The target is a DUF3024 domain-containing protein from Gammaproteobacteria, and the sequence used may be a single domain of it. The binding site spans a short helical stretch, the face of a β-sheet and neighbouring loops. The binder is a nanobody (VHH), numbered sequentially along its chain rather than by an antibody scheme. All structures and binding outcomes here are computed, and none were measured.

Target sequence: MSQYTFPVTPQLNAISEFLSEAHARIQQNFTTINPVVGINQQMRASGIPADVITIDCLTSNRRILIILHDSTPDVARYQFGKRDRDPEKAYREIALNALTADQLYQWMGEYFSE

Starting binder sequence: QVQLQESGGGLVQPGGSLRLSCAASGRTSRSDAMSWFRQAPGKEREFVAVAISALSLTFYADSVQGRFTVSRDDAKNTVYLQMNSLKPEDTAVYYCAILLSRYFNLRLQYWGQGTQVTVSS

Computed backbone of the complex, before any changes:
């Protein structure tokens, strides 16, 4: 078996489950929003103990960026931005236990419909 | 291509302070992750700190939290590591690294040559 894999942290696992639920609900309730979820572990591959989640709306070119760092396992850091430019504003924080499927659904429905 | 040059290492007594600098040349972005790692003799290289200017974001290893501060001067393409309350366990070669990013599409990582920090009586 020749492919590197990195363990999925409890934080990443929890968010991934909520994202799957939220994504399905978005697809049921919206016809023009088709978010694409990406999990990027290249920071971890580079030795930085963090994972990045991107939620992209290709039609609006908008992106929700979420960063999970091992040293702050009860906090997610996020920003609402665009796919084609660096963020212009500082990150915001949310308690991990508040980043539920409902919260993610609300973020996607509101930000990608603007 | 990006080249990194560390400076500021040296010999210091326990409880002392040092400030490391790492200047980057080449094309960089405020969304790049500029990091410090360290490697003590006989140990694997370990993460110390990271700064991402575009997010005003810094992270630290638990072992240095509260004692070390990472910062960036984007005008000079330089990352700093202020190390306070140094302990013998902090003795290591400190490496600067940059993980290039464009719109958070992470690309390539580059390393500096390292600078020695020795904390000893």
């Amino acid at each position: 078996m020749s492919q590197y894999t990195f363990p999925v942290t409890p934080q990443l696992n929890a968010i991934s489950e909520f994202l799957s639920e939220a994504h399905a609900r978005i697809q049921q309730n919206f016809t023009t929003i088709n978010p694409v979820v990406g999990i990027n572990q290249q920071m971890r591959a580079s030795g930085i103990p963090a994972d990045v989640i991107t939620i992209d709306c290709l039609t609006s070119n908008r992106r929700i960026l979420i960063i999970l760092h091992d040293s702050t396992p009860d906090v997610a850091r996020y920003q609402f931005g665009k796919r084609d430019r660096d963020p212009e504003k500082a990150y915001r924080e949310i308690a991990l236990n508040a980043l539920t499927a409902d919260q993610l659904y609300q973020w996607m429905g509101e930000y990608f419909s603007e | 291509q990006v080249q990194l040059q560390e400076s500021g290492g040296g010999l210091v007594q326990p409880g002392g302070s040092l400030r490391l600098s790492c200047a980057a040349s080449g094309r960089t972005s405020r969304s790049d992750a500029m990091s410090w790692f360290r490697q003590a003799p006989g140990k694997e290289r370990e993460f110390v700190a990271v700064a991402i200017s575009a997010l005003s974001l810094t992270f630290y290893a638990d072992s240095v939290q509260g004692r070390f501060t990472v910062s960036r001067d984007d005008a000079k393409n330089t990352v700093y590591l202020q190390m306070n309350s140094l302990k013998p366990e902090d003795t290591a070669v400190y490496y600067c690294a940059i993980l290039l990013s464009r719109y958070f599409n992470l690309r390539l990582q580059y390393w500096g040559q390292g600078t020695q920090v020795t904390v000893s009586s």

In the starting model, the binder's CDR1 lies beside target D86, and CDR2 covers the sheet around target I67 and Y91. CDR3 reaches from the helix at target Q42 to the loop at target R85, while framework residues rest on target G47 to P49. Each round mutates the parent sequence, meaning the best design so far.

## Round 1: R30H and R107G

Compared with the parent sequence, the binder carrying R30H and R107G shows a predicted gain in affinity. In CDR1, H30 only grazes target D86, as the arginine did. In CDR3, G107 replaces a marginal contact with a backbone hydrogen bond to target Q42, while binder Y103 loses its backbone bond to target D86. Glycine's flexibility may let the loop approach the helix, but neither mutation is tested alone. Both are carried forward.

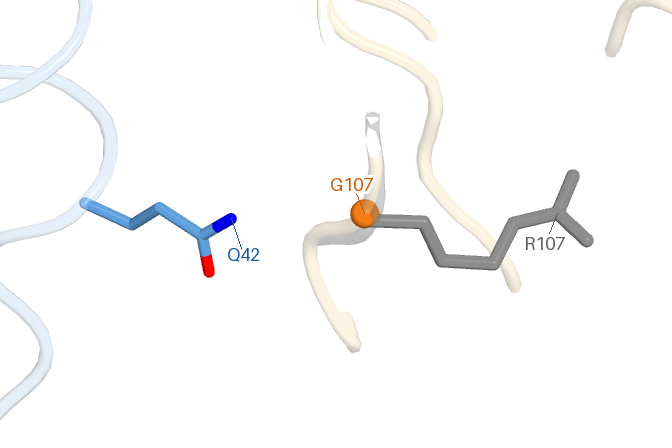
R107G near target Q42, with the old side chain in gray, the new one in orange and target residues in blue. In every panel, a dashed line is a polar contact in that particular model; the description keeps to bonds found in a majority of the models.

## Round 2: S29D and A33K

The binder bearing S29D and A33K is predicted to bind far worse than the parent sequence. In CDR1, S29 had lightly touched target D86, and A33 target I48, but the variant cannot be placed reliably. An aspartate beside an acid and a lysine beside a hydrophobic residue are both plausible liabilities. The pair is discarded.

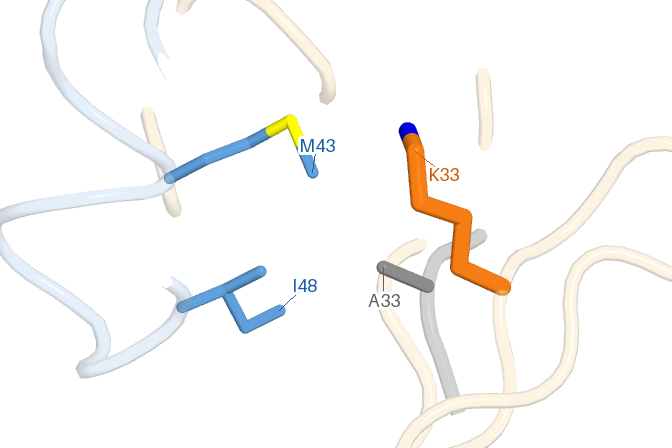
A33K with target M43 and I48.

## Round 3: L55T and L57E

Together, L55T and L57E probably impair binding severely. In the parent's CDR2, L55 packs against target L65, Q79 and P87 and forms a backbone-to-backbone hydrogen bond with target Y91, whose side of the sheet L57 also covers. The variant has no dependable binding mode, possibly because polar replacements strip this patch of its hydrophobic partners. Neither is kept.

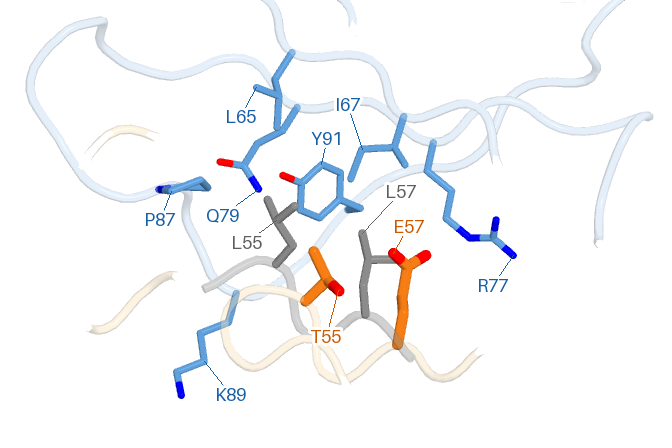
L55T and L57E among target L65, R77, Q79, P87 and Y91.

## Round 4: S56A and F59S

For S56A with F59S, the predicted outcome is a large loss of affinity. Both lie in CDR2, where S56 rests on target A90 and the F59 ring contacts target I67, H69 and R77. No convincing complex emerges. Removing the ring is the larger chemical change, although the pairing leaves its share uncertain. The parent sequence stands.

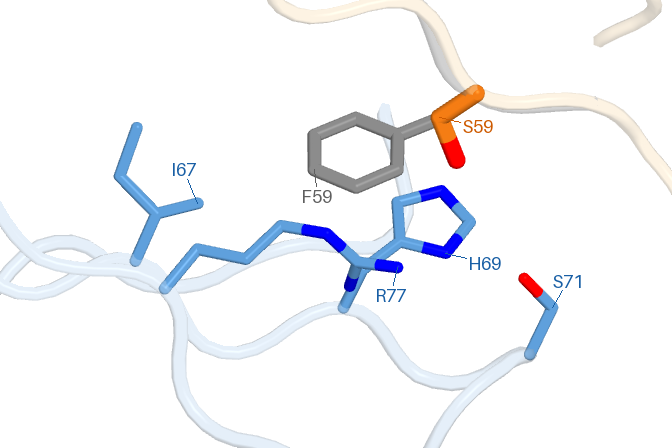
F59S, laid onto the parent's pose, with target I67, H69 and R77.

## Round 5: S31D and L106P

Introduced into this binder, S31D and L106P are a major setback for predicted binding. In the parent, CDR1 S31 hydrogen-bonds to target D86, and CDR3 L106 lies against target Q42. The variant's placement is uncertain. Aspartate could repel target D86, and proline could distort CDR3, so both are suspect and both are dropped.

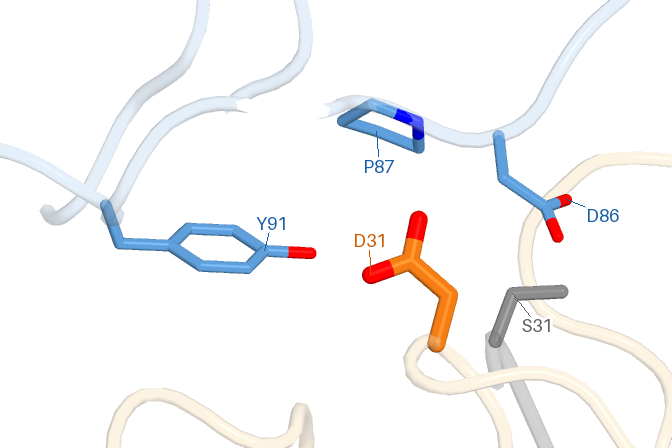
S31D with target D86, P87 and Y91.

## Round 6: S29K

For the S29K variant, we would expect weaker binding than the parent's. The serine's faint contact with target D86 gives way to a lysine that holds no stable contact, despite its complementary charge. Binder S31 gains packing on target D86, and the backbone of binder Y60 bonds to target S71. These changes do not explain the loss, and S29 stays.

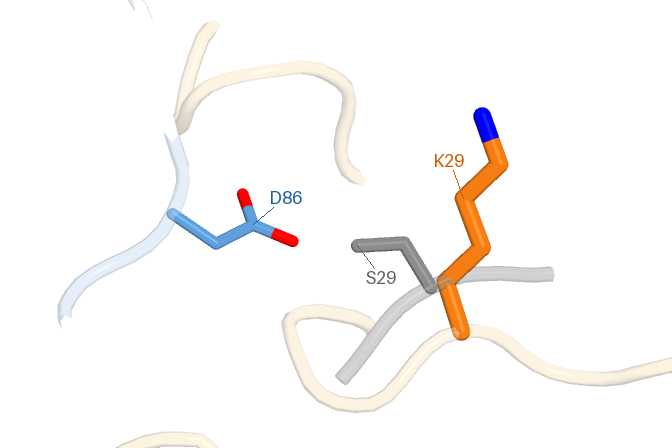
S29K near target D86.

## Round 7: A33I

Relative to the parent sequence, the binder carrying A33I gains predicted affinity. Alanine only brushed target I48, whereas isoleucine packs against target M43 on the helix. The larger aliphatic side chain probably fills space beside the methionine and buries more nonpolar surface. A33I joins the parent sequence.

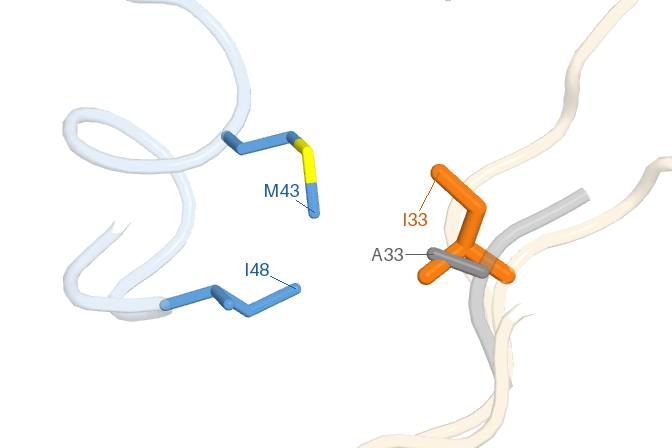
A33I with target M43 and I48.

## Round 8: F59Y and L106Q

The binder bearing F59Y and L106Q is expected to hold the target far less well than the parent does. The mutations add polarity where binder F59 meets target I67, H69 and R77 and where binder L106 meets target Q42. The model finds no reliable arrangement, and this round cannot separate the two effects. Neither is retained.

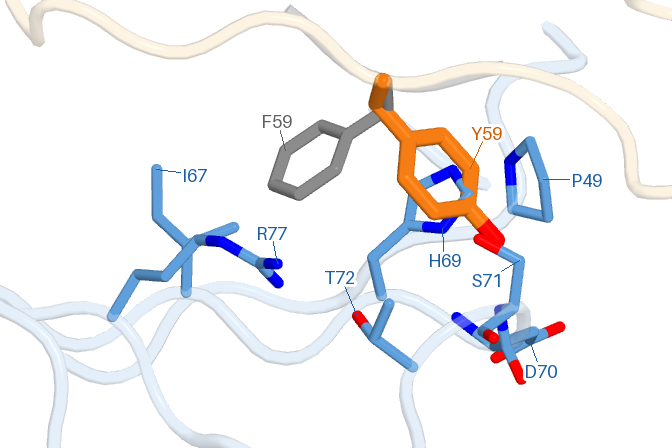
F59Y, laid onto the parent's pose, with target I67, H69 and R77.

## Round 9: S31G and L57Y

S31G with L57Y probably impairs binding. Glycine gives up the serine's hydrogen bond to target D86, while Y57 contacts target R77 and Y91 just as leucine did. Binder L55 loses target Q79, and binder F104 gains target V52. The missing hydrogen bond or crowding by the tyrosine could be responsible. The parent is unchanged.

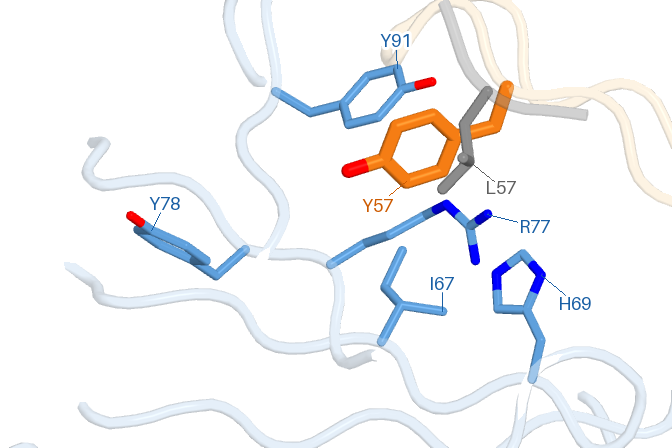
L57Y with target I67, R77 and Y91.

## Round 10: Y103W and Q109N

For Y103W with Q109N, both in CDR3, the prediction is a gain of affinity. W103 keeps the backbone hydrogen bond to target R63, and its packing moves from target D84, R85 and D86 to target R83 and R85. The shorter N109 gives up the glutamine's hydrogen bonds to target S46, and binder A54 now rests on target D86. A broad indole suits arginine side chains and may outweigh the lost bonds, though its effect is not isolated. Both mutations are carried forward.

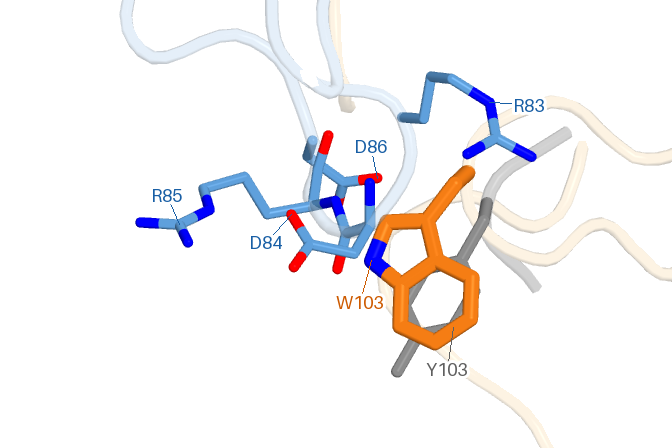
Y103W beside target R83, D84, R85 and D86.

## Round 11: L55I

Introduced alone, L55I is a setback for modelled binding. Leucine packs against target Q79 and Y91 and pairs its backbone with the latter, whereas isoleucine sits on target E88 and A90. Binder W103 moves from target R83 and R85 to target Q79, F80 and G81, and binder A54 leaves target D86. Branching next to the backbone seems to disturb the fit, so L55 stays.

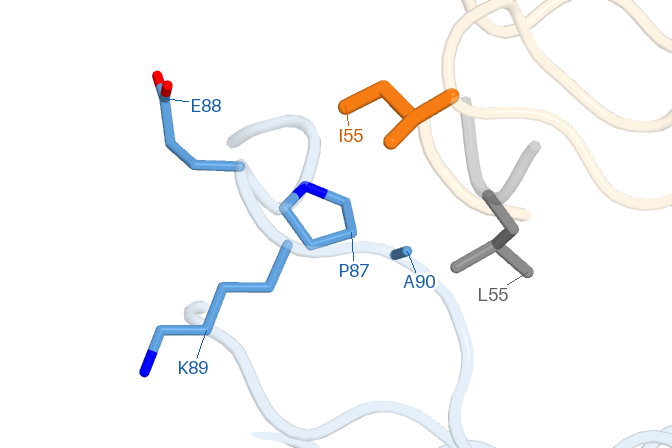
L55I, with the old binder laid onto the new pose, near target E88 and A90.

## Round 12: F59Y

For the F59Y variant, we would expect much weaker binding than the parent's. The added hydroxyl is enough to leave the complex without a trustworthy pose. The phenyl ring's site against target I67, H69 and R77 may lack room or a partner for that group. F59Y could therefore account for round 8 without L106Q, and it is rejected.

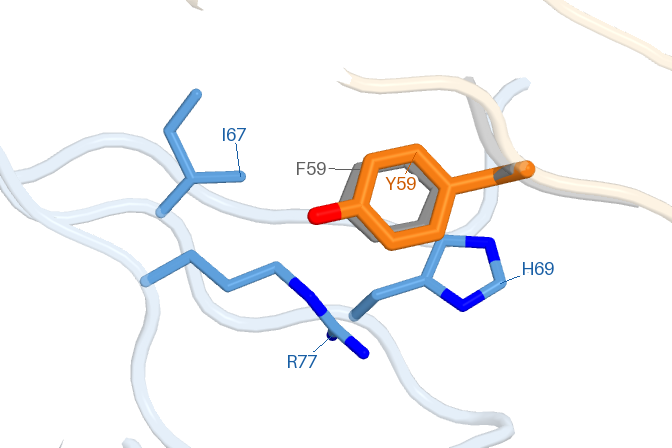
F59Y, laid onto the parent's pose, against target I67, H69 and R77.

## Round 13: L57I

Compared with the parent sequence, the binder carrying L57I shows a large predicted loss of affinity. Isoleucine still contacts target R77 and Y91, but binder L55 loses target Q79 and its backbone bond to target Y91, and binder A54 leaves target D86. New contacts, from binder I52 to target M43 and I67 and from binder L55 to target E88, do not compensate. The altered branching probably displaces CDR2, and L57 is retained.

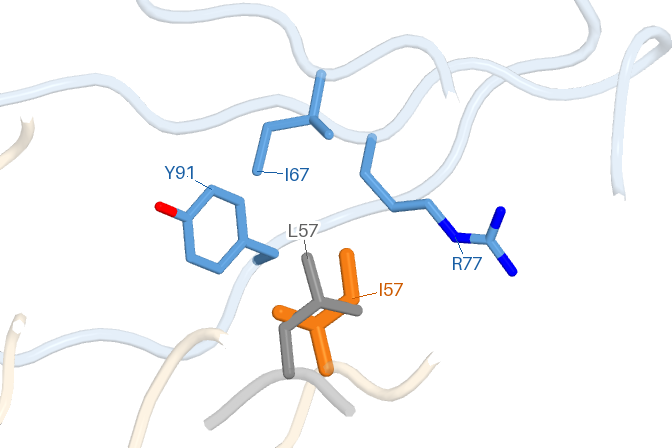
L57I with target I67, R77 and Y91.

## Round 14: S31K and N109Y

The binder bearing S31K and N109Y is predicted to bind far worse than the parent. Both residues replace marginal contacts: K31 forms a salt bridge with target D86, and Y109 packs against target S46. However, binder I33 loses target M43. The bulkier side chains may hold the binder away from the methionine, though the contacts do not fully explain so large a drop. Both are discarded.

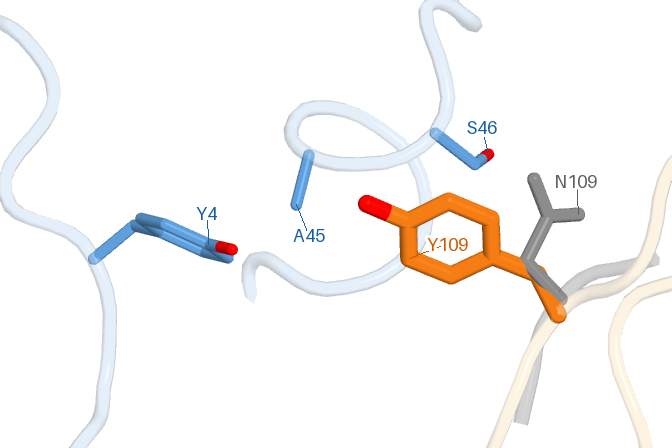
N109Y near target Y4, A45 and S46.

## Round 15: F104D

F104D, in CDR3, probably impairs binding severely. Phenylalanine packs against target L65, whereas aspartate keeps no consistent contact and the binder shifts. Binder S29 and H30 pick up contacts along the loop from target D86 to K89, but binder A54 and L55 lose their hold, including the backbone bond to target Y91. A charged group appears unable to replace the ring on this nonpolar surface, and F104 stays.

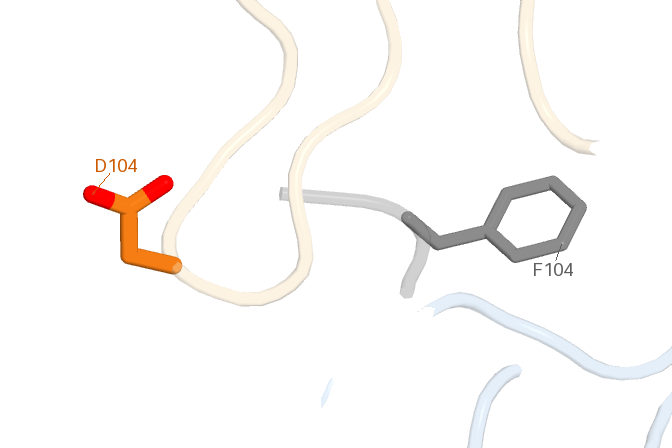
F104D, with the old binder laid onto the new pose and no target residue close enough to draw.

## Round 16: F104Y

For F104Y, the computed outcome is a loss of affinity. Tyrosine keeps target L65 and adds target P87, but neighbouring binder W103 loses target R83. The milder penalty than with aspartate suggests that the ring matters and that added polarity is unwelcome. The parent keeps its phenylalanine.

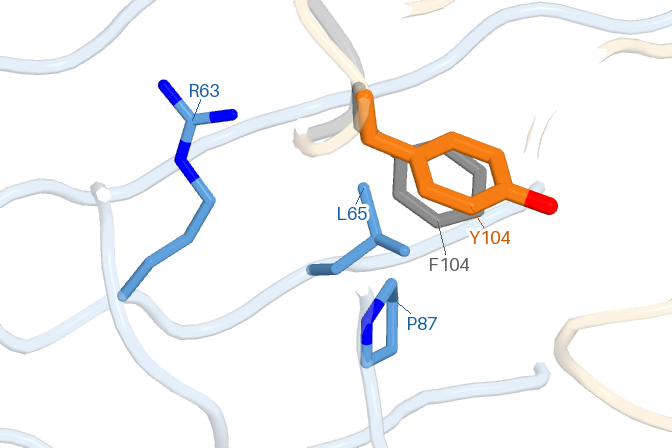
F104Y with target R63, L65 and P87.

## Round 17: A54R and F104Y

Introduced together, A54R and F104Y are a large setback for predicted binding. In CDR2, R54 trades the alanine's packing on target D86 for a salt bridge with target E88. Y104 spreads across target M43, V52, L65, I67 and P87 and hydrogen-bonds to target Y91. Despite further gains by binder H30 and I52, binder L55 loses target Q79 and its backbone bond to target Y91, and binder F59 loses target I67. Since F104Y alone costs less, A54R appears to deepen the loss, perhaps by displacing CDR2. Neither is kept.

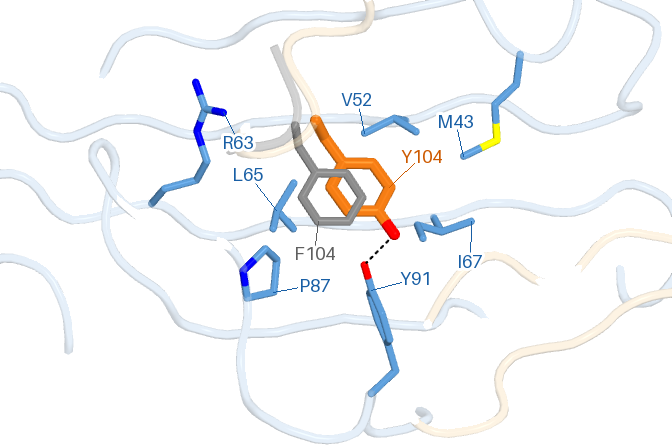
F104Y among target M43, V52, L65, I67, P87 and Y91.

## Round 18: I33W and F59L

For the variant with I33W and F59L, we would expect much weaker binding than the parent's. W33 reaches target I48 as well as M43, but L59 keeps only target H69, losing I67 and R77. Binder A54 leaves target D86 and binder W103 leaves target R83, while new contacts form with target S71 and D86. Leucine may cover too little of the sheet, or tryptophan may be too bulky. The pair is dropped.

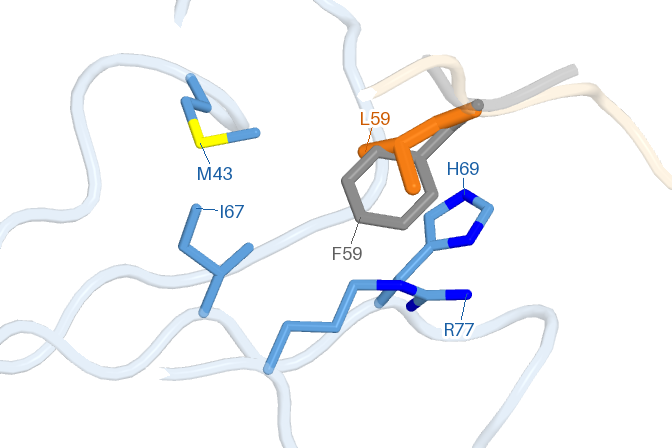
F59L with target M43, I67, H69 and R77.

## Round 19: S31W and F59R

Against the parent sequence, the binder carrying S31W and F59R shows a steep fall in predicted affinity. Binder S31 had only skimmed target D86, while binder F59 covered target I67, H69 and R77, and the variant yields no credible pose. Tryptophan may crowd the loop, and arginine may be repelled by target R77. Neither is adopted.

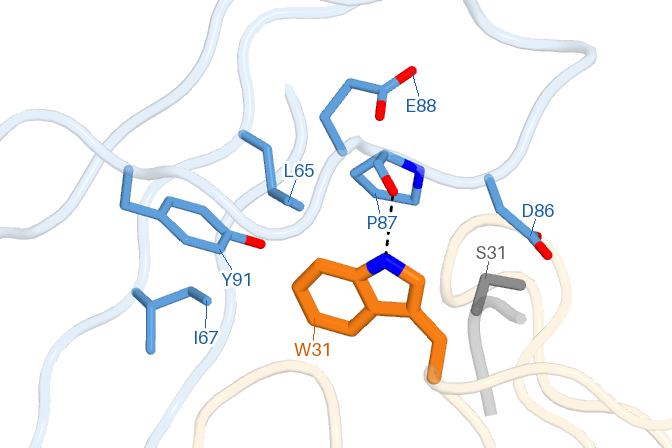
S31W near target D86, P87, E88 and Y91.

## The final design

The best design is that of round 10, carrying R30H, A33I, Y103W, R107G and Q109N. It is predicted to bind far better than the starting binder, and its interface is modelled with confidence.

Final binder sequence: QVQLQESGGGLVQPGGSLRLSCAASGRTSHSDIMSWFRQAPGKEREFVAVAISALSLTFYADSVQGRFTVSRDDAKNTVYLQMNSLKPEDTAVYYCAILLSRWFNLGLNYWGQGTQVTVSS

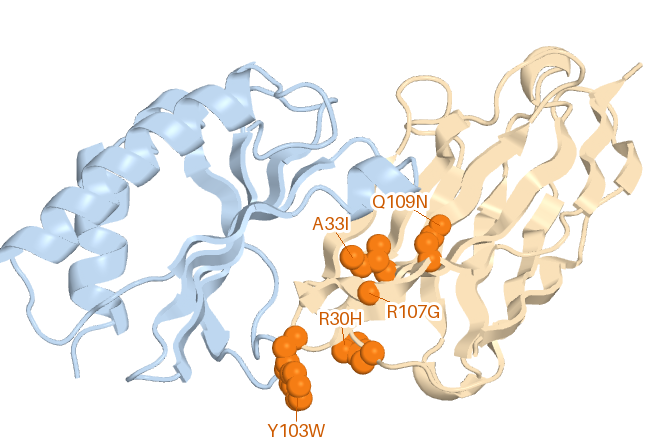
The whole final complex, with the target in pale blue, the binder in pale orange and side chains that differ from the start as orange spheres.

## What the target wants

The predictions favor precisely shaped hydrophobic side chains against the target's sheet. Binder F59 covers target I67, H69 and R77, and every variant replacing it fares far worse, although only tyrosine is tested alone. Binder L55 and L57 pack around target Y91, and even isoleucine at either position costs the backbone bond between L55 and that residue. Binder position 104 does best with phenylalanine against target L65.

At the helix, the predictions favor a medium aliphatic residue at binder position 33, joining binder L99 on target M43. Binder W103 against target R83 and R85, and binder G107 bonded to target Q42, each belong to a favorable pair of mutations. Framework F37 and F47, with CDR2 V50, cover target G47 to P49 but are untested.

The models argue against adding polarity at binder positions 59 and 104, or branching next to the backbone at 55 and 57. They also favor leaving binder S29, S31 and A54 small, since no variant that places a positive charge there, near target D86 and E88, improves predicted binding, even when a salt bridge forms.